The target is a glycoside hydrolase family 19 catalytic domain-containing protein from Pseudomonadota.

Target sequence: MNHAKFFAAVASSLFGGRLTQPQVDGINALLAASASLPAAQVAYVFATAYHETAKTMQPIAEYGRGKGRSYGKPGRNGGQIPYGRGFVQTTWDANYERTDKELGLDGALVKNYNLLLTDTNMAAQAAVRGMVEGWYTGRKLANYFGARNDPVNARRIINGTDKAQMIAGYWSLIYKALLDAVDDAA

Starting minibinder: MKIKFTDEQLGMIALRLDGLLLDGDDDNPTPAEKREALAIVRFLSRNGYEVYLDEKNNAQIRKKK

Structure prediction before any mutation:
């Protein structure tokens, strides 16, 4: 893939003409974590991260840090509160434990949930693997992207249909940018 | 005798139901998956829990009144 062409296209269409270094770093982490995926699936990972991180392309904590939510109380892993963290907002002790296990972290994440905020590469791996394998809702990238692409219903990989149409719009712009950049790189 | 669920169990079930109850464009979820989701909803109901949609259209589970 021609990275310069890809970054220029998404900067223009999604980031107001420029990218900050943190945005570039986050995008690179997501591209590296999704390197084996078809372009349509890579584009949806990117579109989801763009929405869920408020366009910062950095792994962030949910606003309010779980206040008022059932998961927003001290849990079973050292009293840590399992509020949303990372590119796709991992919630609940069970999801943090699954992420630790599936990524082979040997308890490192379970001991420190904030690694999904501070370790950008780990956060990117968690987001990509969770979407490929259906950790959150049971729905997977392959359910919506293959012979036909369904970016509207793909929102269900993360949760319900909130903002489904808007994120599908982001997907379309990113998918075109990826295809154009792949054609250029050969 | 009614089965009690923890908040985490209910939260994880609700996430699973989101992936199964709200897709309707084709066989995704499949008819078998839809039947399983409805069976879960009925099982929850027999045990005093109801499924509803919140303001963001996410499935949630609460005790019946």
């Amino acid at each position: 893939m021609n990275h310069a062409k890809f970054f220029a296209a998404v900067a223009s269409s999604l980031f107001g003409g420029r990218l900050t270094q943190p945005q570039v770093d986050g995008i690179n982490a997501l591209l590296a974590a999704s390197a084996s995926l078809p372009a349509a699936q890579v584009a949806y990972v990117f579109a989801t991260a763009y929405h869920e991180t408020a366009k910062t392309m950095q792994p962030i904590a949910e606003y309010g840090r779980g206040k008022g939510r059932s998961y927003g109380k001290p849990g079973r892993n050292g009293g840590q509160i399992p509020y949303g963290r990372g590119f796709v907002q991992t919630t609940w002790d069970a999801n943090y434990e699954r992420t630790d296990k599936e990524l082979g972290l040997d308890g490192a994440l379970v001991k420190n949930y904030n690694l999904l905020l501070t370790d950008t590469n780990m956060a990117a791996q968690a987001a990509v693997r969770g979407m490929v394998e259906g950790w959150y809702t049971g729905r997977k990238l392959a359910n919506y992207f293959g012979a036909r692409n369904d970016p509207v219903n793909a929102r269900r990989i993360i949760n319900g249909t909130d903002k489904a149409q808007m994120i599908a719009g982001y997907w379309s712009l990113i998918y075109k940018a990826l295809l154009d950049a792949v054609d250029d790189a050969a | 005798m009614k089965i009690k669920f923890t908040d985490e169990q209910l939260g994880m079930i609700a996430l699973r139901l989101d992936g199964l109850l709200l897709d309707g464009d084709d066989d995704n979820p499949t008819p078998a998956e839809k039947r399983e989701a409805l069976a879960i909803v009925r099982f929850l109901s027999r045990n005093g829990y109801e499924v509803y949609l919140d303001e963001k259209n996410n499935a949630q589970i609460r005790k019946k009144k």

Every structure here, and every gain or loss in binding, is a computed prediction rather than a measurement.

The first round makes p.Leu21Gly in a binder loop, and the variant far outperforms the starting design in silico. The start has no reliable placement on the target, whereas the variant docks with Gly21 just grazing target Arg156. Glycine offers almost no surface, so the benefit probably comes from removing an obstructive side chain or freeing the loop's backbone. This becomes the parent.

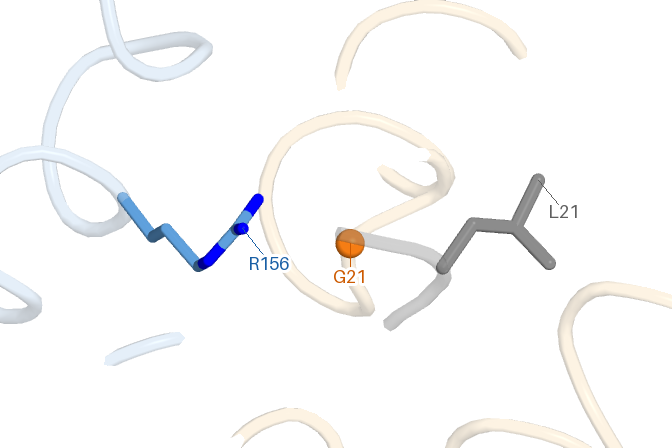
The p.Leu21Gly change beside target Arg156, with the old side chain gray, the new one orange and target residues blue. Each close-up shows one of several predicted models, with close polar atoms joined by dashes; the text goes by what most predictions agree on, which may be fewer bonds.

Next, p.Gly19Asp in helix 1 underperforms the parent badly in silico. Gly19 lies lightly against target Thr137, Arg139, Tyr144 and Arg156, and with aspartate the binder no longer docks convincingly. The nearby arginines might seem to invite an acid, but there is probably too little room for one.

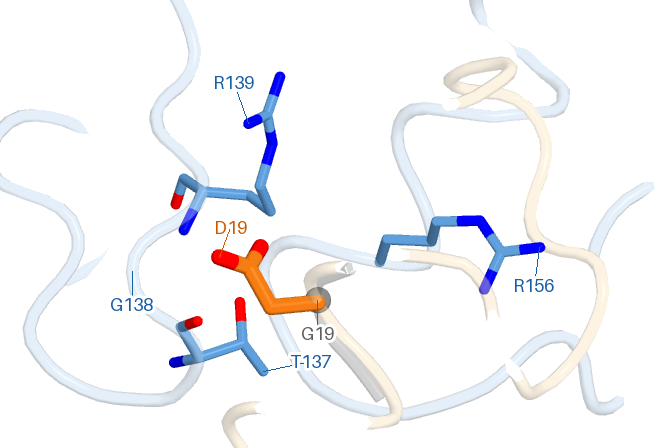
The p.Gly19Asp variant laid onto the parent's pose, with target Thr137, Gly138, Arg139 and Arg156.

Pairing p.Met12Gln in helix 1 with p.Asn28Ala in the loop also underperforms by a wide margin in silico. Met12 rests against target Trp92 and Asn95, which the more polar glutamine only brushes. Ala28 gives up the asparagine's hydrogen bond and packing with target Asn153, and the whole binder shifts. Either loss could be responsible.

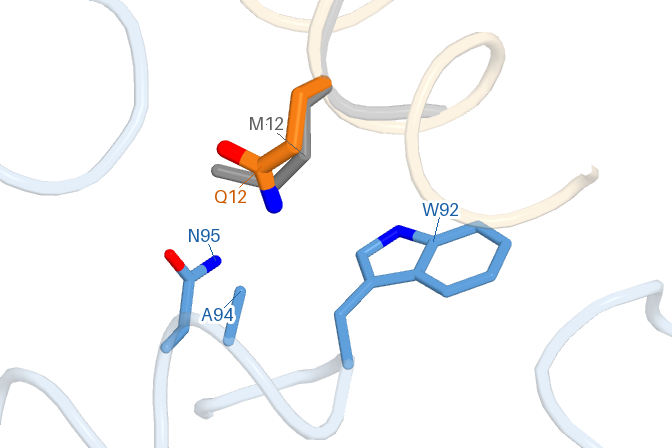
The p.Met12Gln change with target Trp92, Ala94 and Asn95.

With p.Gly24Phe, the design performs about level with the parent in silico. Neither residue makes a lasting contact from this loop position, so the added ring apparently finds nothing to bury itself against. The parent keeps Gly24.

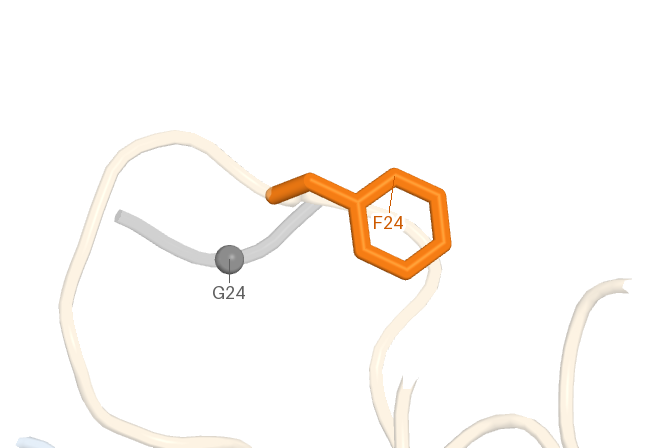
The p.Gly24Phe change, with the old binder laid onto the new pose and no target residue close enough to draw.

Reversing a charge in helix 1, p.Asp7Lys heavily underperforms in silico. Asp7 sits against target Ser70 and forms a salt bridge with target Lys73, while the lysine variant has no dependable placement. Turning that attraction into repulsion is the likely cause.

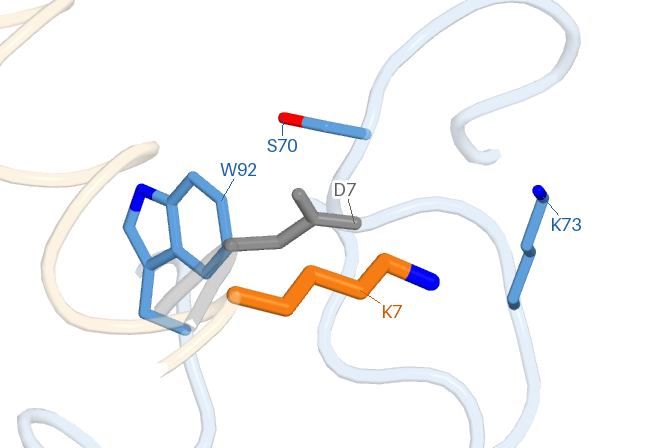
The p.Asp7Lys change with target Ser70, Lys73 and Trp92.

Round six combines p.Leu15Lys with p.Asp25Thr and outperforms the parent in silico. In helix 1, Leu15 only skims target Trp92, Asn95, Tyr136, Thr137 and Ile158, but lysine hydrogen-bonds to the target's Ile158 backbone and to Asn159. In the loop, Thr25 hydrogen-bonds to target Arg156, where Asp25 had no stable partner. Binder Asn28 also gains packing against target Tyr144, while binder Met12 loses its packing against target Trp92. The new hydrogen bonds plausibly explain the gain, though the credit cannot be divided. Both changes carry forward.

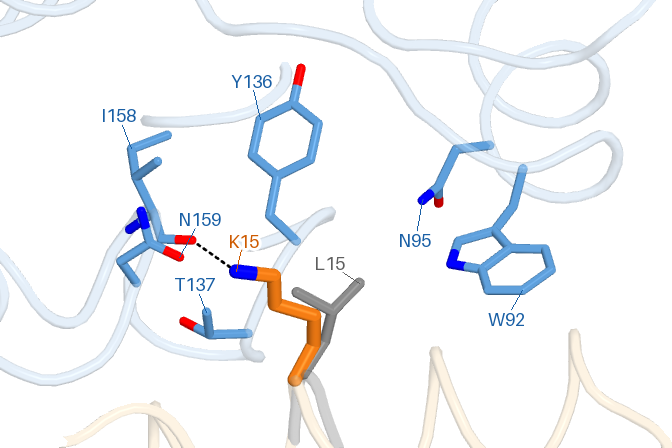
The p.Leu15Lys change with target Trp92, Asn95, Tyr136, Thr137, Ile158 and Asn159.

Against this new parent, p.Lys15Arg with p.Asp23Pro underperforms severely in silico. Arginine keeps the charge but loses the lysine's hydrogen bonds, perhaps because its broad guanidinium fits poorly where a compact amine sat. Proline removes the loop's salt bridge from Asp23 to target Arg156. The backbone of binder Asp18 also lets go of that arginine, and binder Asn28 comes off target Tyr144, so the damage extends beyond the changed sites.

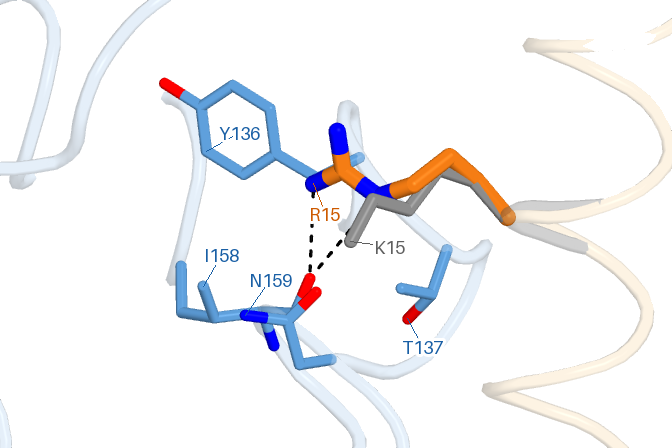
The p.Lys15Arg change with target Tyr136, Thr137, Ile158 and Asn159.

One residue along helix 1, p.Arg16Ser far underperforms the parent in silico. Arg16 hydrogen-bonds to the backbone of target Thr137, a residue the short serine scarcely reaches. That bond seems to be worth the arginine's closeness to the like charge of target Arg139. New packing by binder Met12 and Asn58, against target Trp92 and Asn159 respectively, does not compensate.

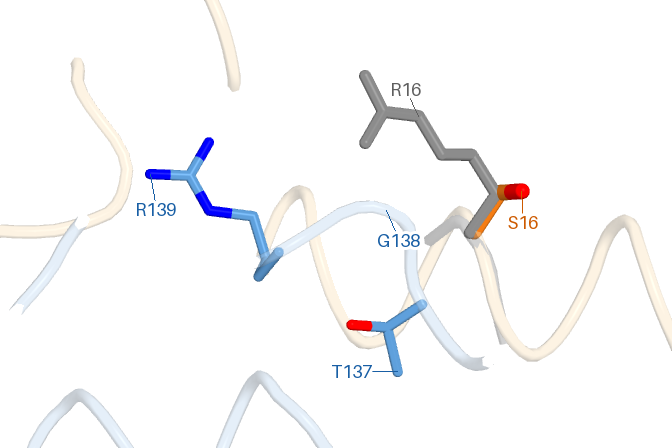
The p.Arg16Ser change with target Thr137, Gly138 and Arg139.

Together, p.Lys15Leu and p.Glu33Asp underperform in silico. Restoring leucine trades the hydrogen bonds to target Ile158 and Asn159 for glancing contacts, while Asp33 in helix 2 keeps the glutamate's salt bridge to target Arg139. That points toward position 15, although the shorter acid may have its own cost.

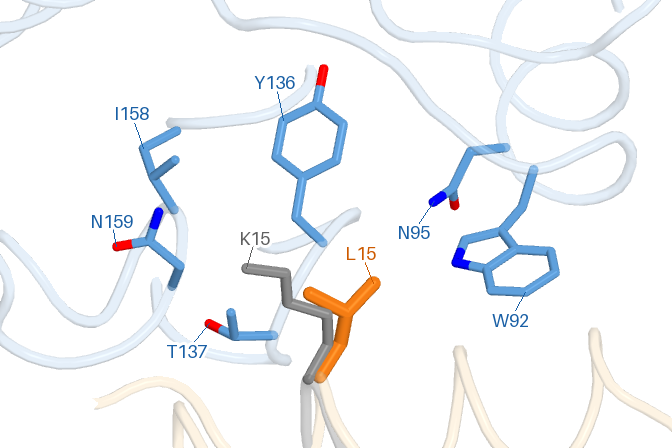
The p.Lys15Leu change with target Trp92, Asn95, Tyr136, Thr137, Ile158 and Asn159.

In round ten, p.Glu8Gln underperforms drastically in silico. From helix 1, Glu8 forms a salt bridge with target Arg76, lies against target Trp92 and Ala94, and hydrogen-bonds to the target backbone at Asp93 and Ala94. Glutamine is nearly the same shape, yet the variant cannot be placed with confidence. The carboxylate itself therefore appears to matter, even with the negative charge of target Asp93 close by.

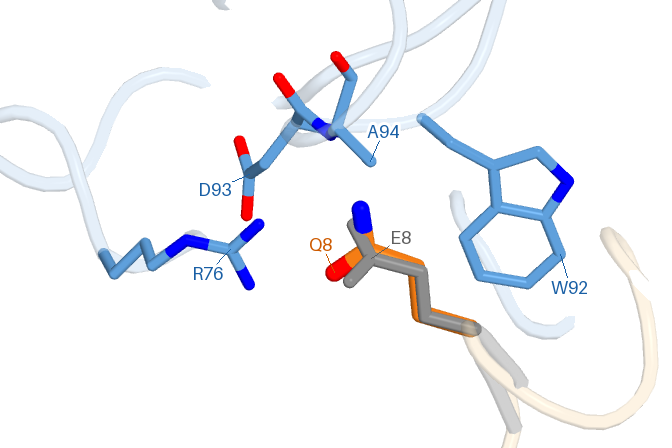
The p.Glu8Gln variant laid onto the parent's pose, with target Arg76, Trp92, Asp93 and Ala94.

A variant carrying p.Asp7Gln and p.Asn28Ile underperforms the parent in silico. Packing survives at both sites, with Gln7 against target Ser70 and Trp92, and Ile28 against target Tyr144. Isoleucine, however, cannot make the asparagine's hydrogen bond to the backbone of target Asn143, and glutamine removes a negative charge. Either polar loss could account for the result.

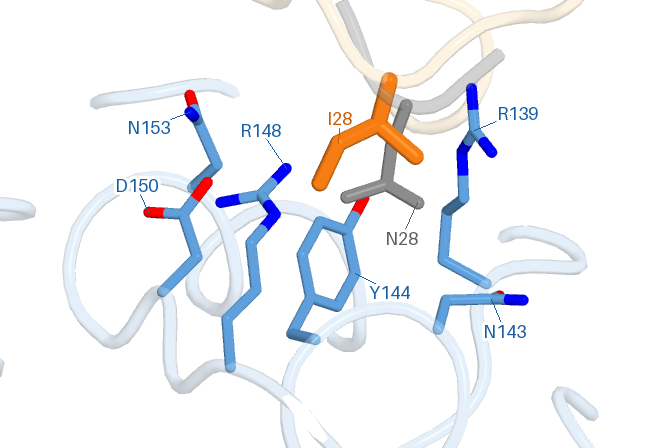
The p.Asn28Ile change with target Arg139, Asn143, Tyr144, Arg148, Asp150 and Asn153.

In the loop before strand 2, p.Lys56Asp outperforms the parent in silico and is kept. Lys56 lies against target Asp162, whereas aspartate only grazes target Thr161 and Asp162. These local contacts do not explain the gain, and charge alone would suggest the opposite. Farther away, binder Asn28 gains a hydrogen bond to target Asp150 and binder Arg16 is no longer close to target Arg139, so the binder may settle a little differently.

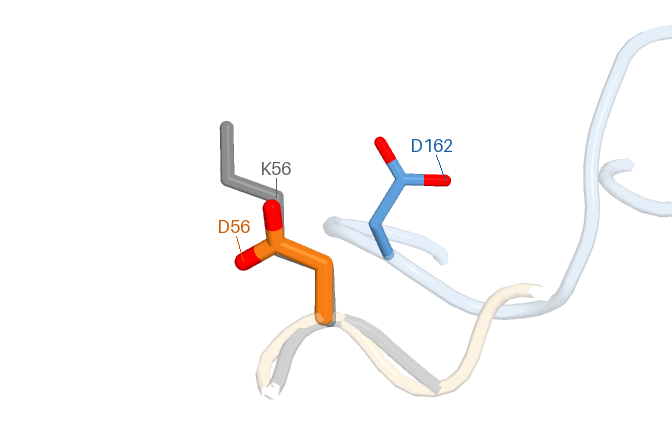
The p.Lys56Asp change beside target Asp162.

Neutralizing a helix 1 acid with p.Asp18Asn gives a design that underperforms in silico. Asparagine keeps the backbone hydrogen bond to target Arg156 and the packing against target Asn159 and Gly160, and even adds a hydrogen bond to Asn159. But binder Asp26 loses its hydrogen bond and packing with target Tyr144, which may outweigh the local gain.

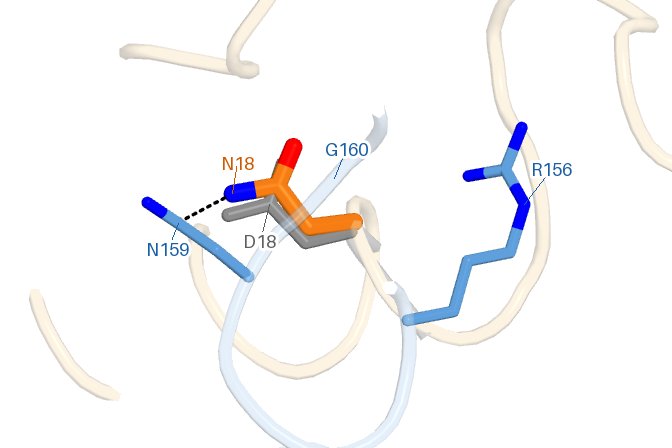
The p.Asp18Asn change with target Arg156, Asn159 and Gly160.

When p.Lys15Met accompanies p.Glu33Asp, the design greatly underperforms in silico. Methionine settles against target Tyr136 but has no amine to bond with target Ile158 and Asn159. Asp33 again keeps the salt bridge to target Arg139, while binder Asp26 loses its hold on target Tyr144. This fits a preference for lysine at position 15, though no round changes that residue alone.

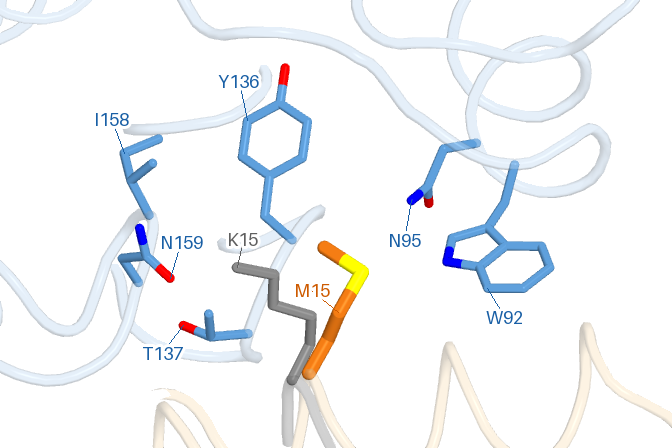
The p.Lys15Met change with target Trp92, Asn95, Tyr136, Thr137, Ile158 and Asn159.

The loop change p.Pro29Ile outperforms the parent in silico and is retained. Proline makes only slight contact with target Arg139, and isoleucine does little more, brushing target Arg139 and Arg156. The neighboring binder Asn28, however, gains a hydrogen bond from its backbone to target Arg139. Removing the proline ring may let the loop adopt a more suitable shape.

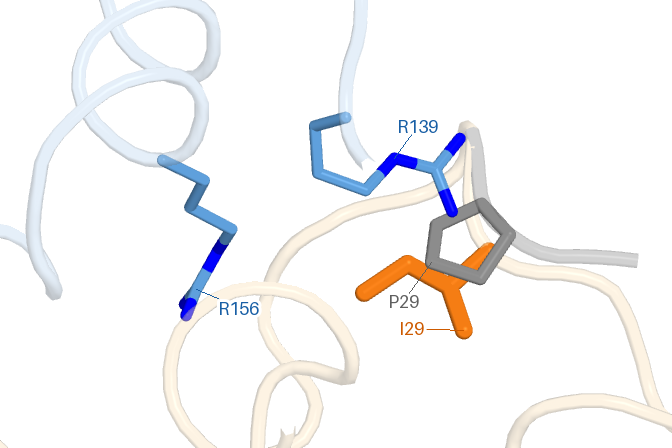
The p.Pro29Ile change with target Arg139 and Arg156.

That variant is the best overall. It carries p.Leu15Lys, p.Leu21Gly, p.Asp25Thr, p.Pro29Ile and p.Lys56Asp, far outperforms the start in silico, and has a confidently predicted interface.

Final sequence: MKIKFTDEQLGMIAKRLDGLGLDGTDDNITPAEKREALAIVRFLSRNGYEVYLDEDNNAQIRKKK

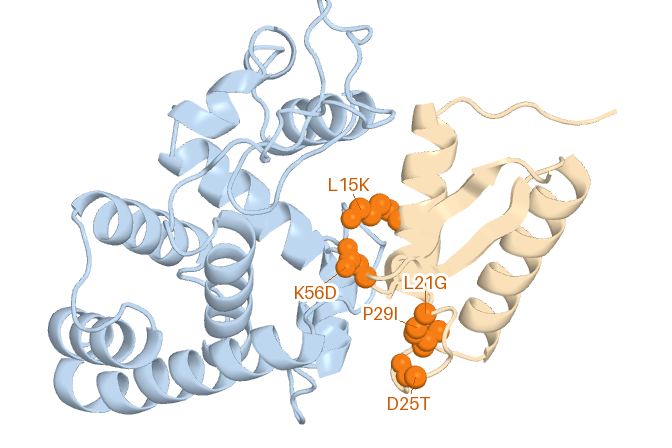
The final complex, with the target pale blue, the binder pale orange and side chains that differ from the start as orange spheres.

The predictions favor a largely polar binder whose helix 1 pairs with the target's charges and exposed backbone. That means acids at binder positions 7 and 8, facing target Lys73 and Arg76, and a long hydrogen-bond donor, Arg16, reaching the backbone of target Thr137. On the evidence of paired changes, they also favor Lys15 for bonding to target Ile158 and Asn159, and Met12 for packing against target Trp92 and Asn95.

Further along, the modelled binder surrounds target Arg156 with Asp23, Thr25, Asp26 and the backbone of Asp18. Binder Asp26 and Asn28 lie against target Tyr144, with the asparagine also hydrogen-bonding to target Arg139, Arg148 and Asp150, and binder Glu33 pairs with target Arg139. Binder Asp56, Asn57 and Asn58 add hydrogen bonds along target Gly160 to Asp162.

Residues with little contact matter too: the predictions prefer glycine at binder positions 19 and 21, and isoleucine over proline at 29. They disfavor reversing the charge at 7, swapping acid for amide at 8 or 18 and shortening Arg16, and, less certainly, trading the hydrogen bonds of Lys15 or Asn28 for hydrophobic contact.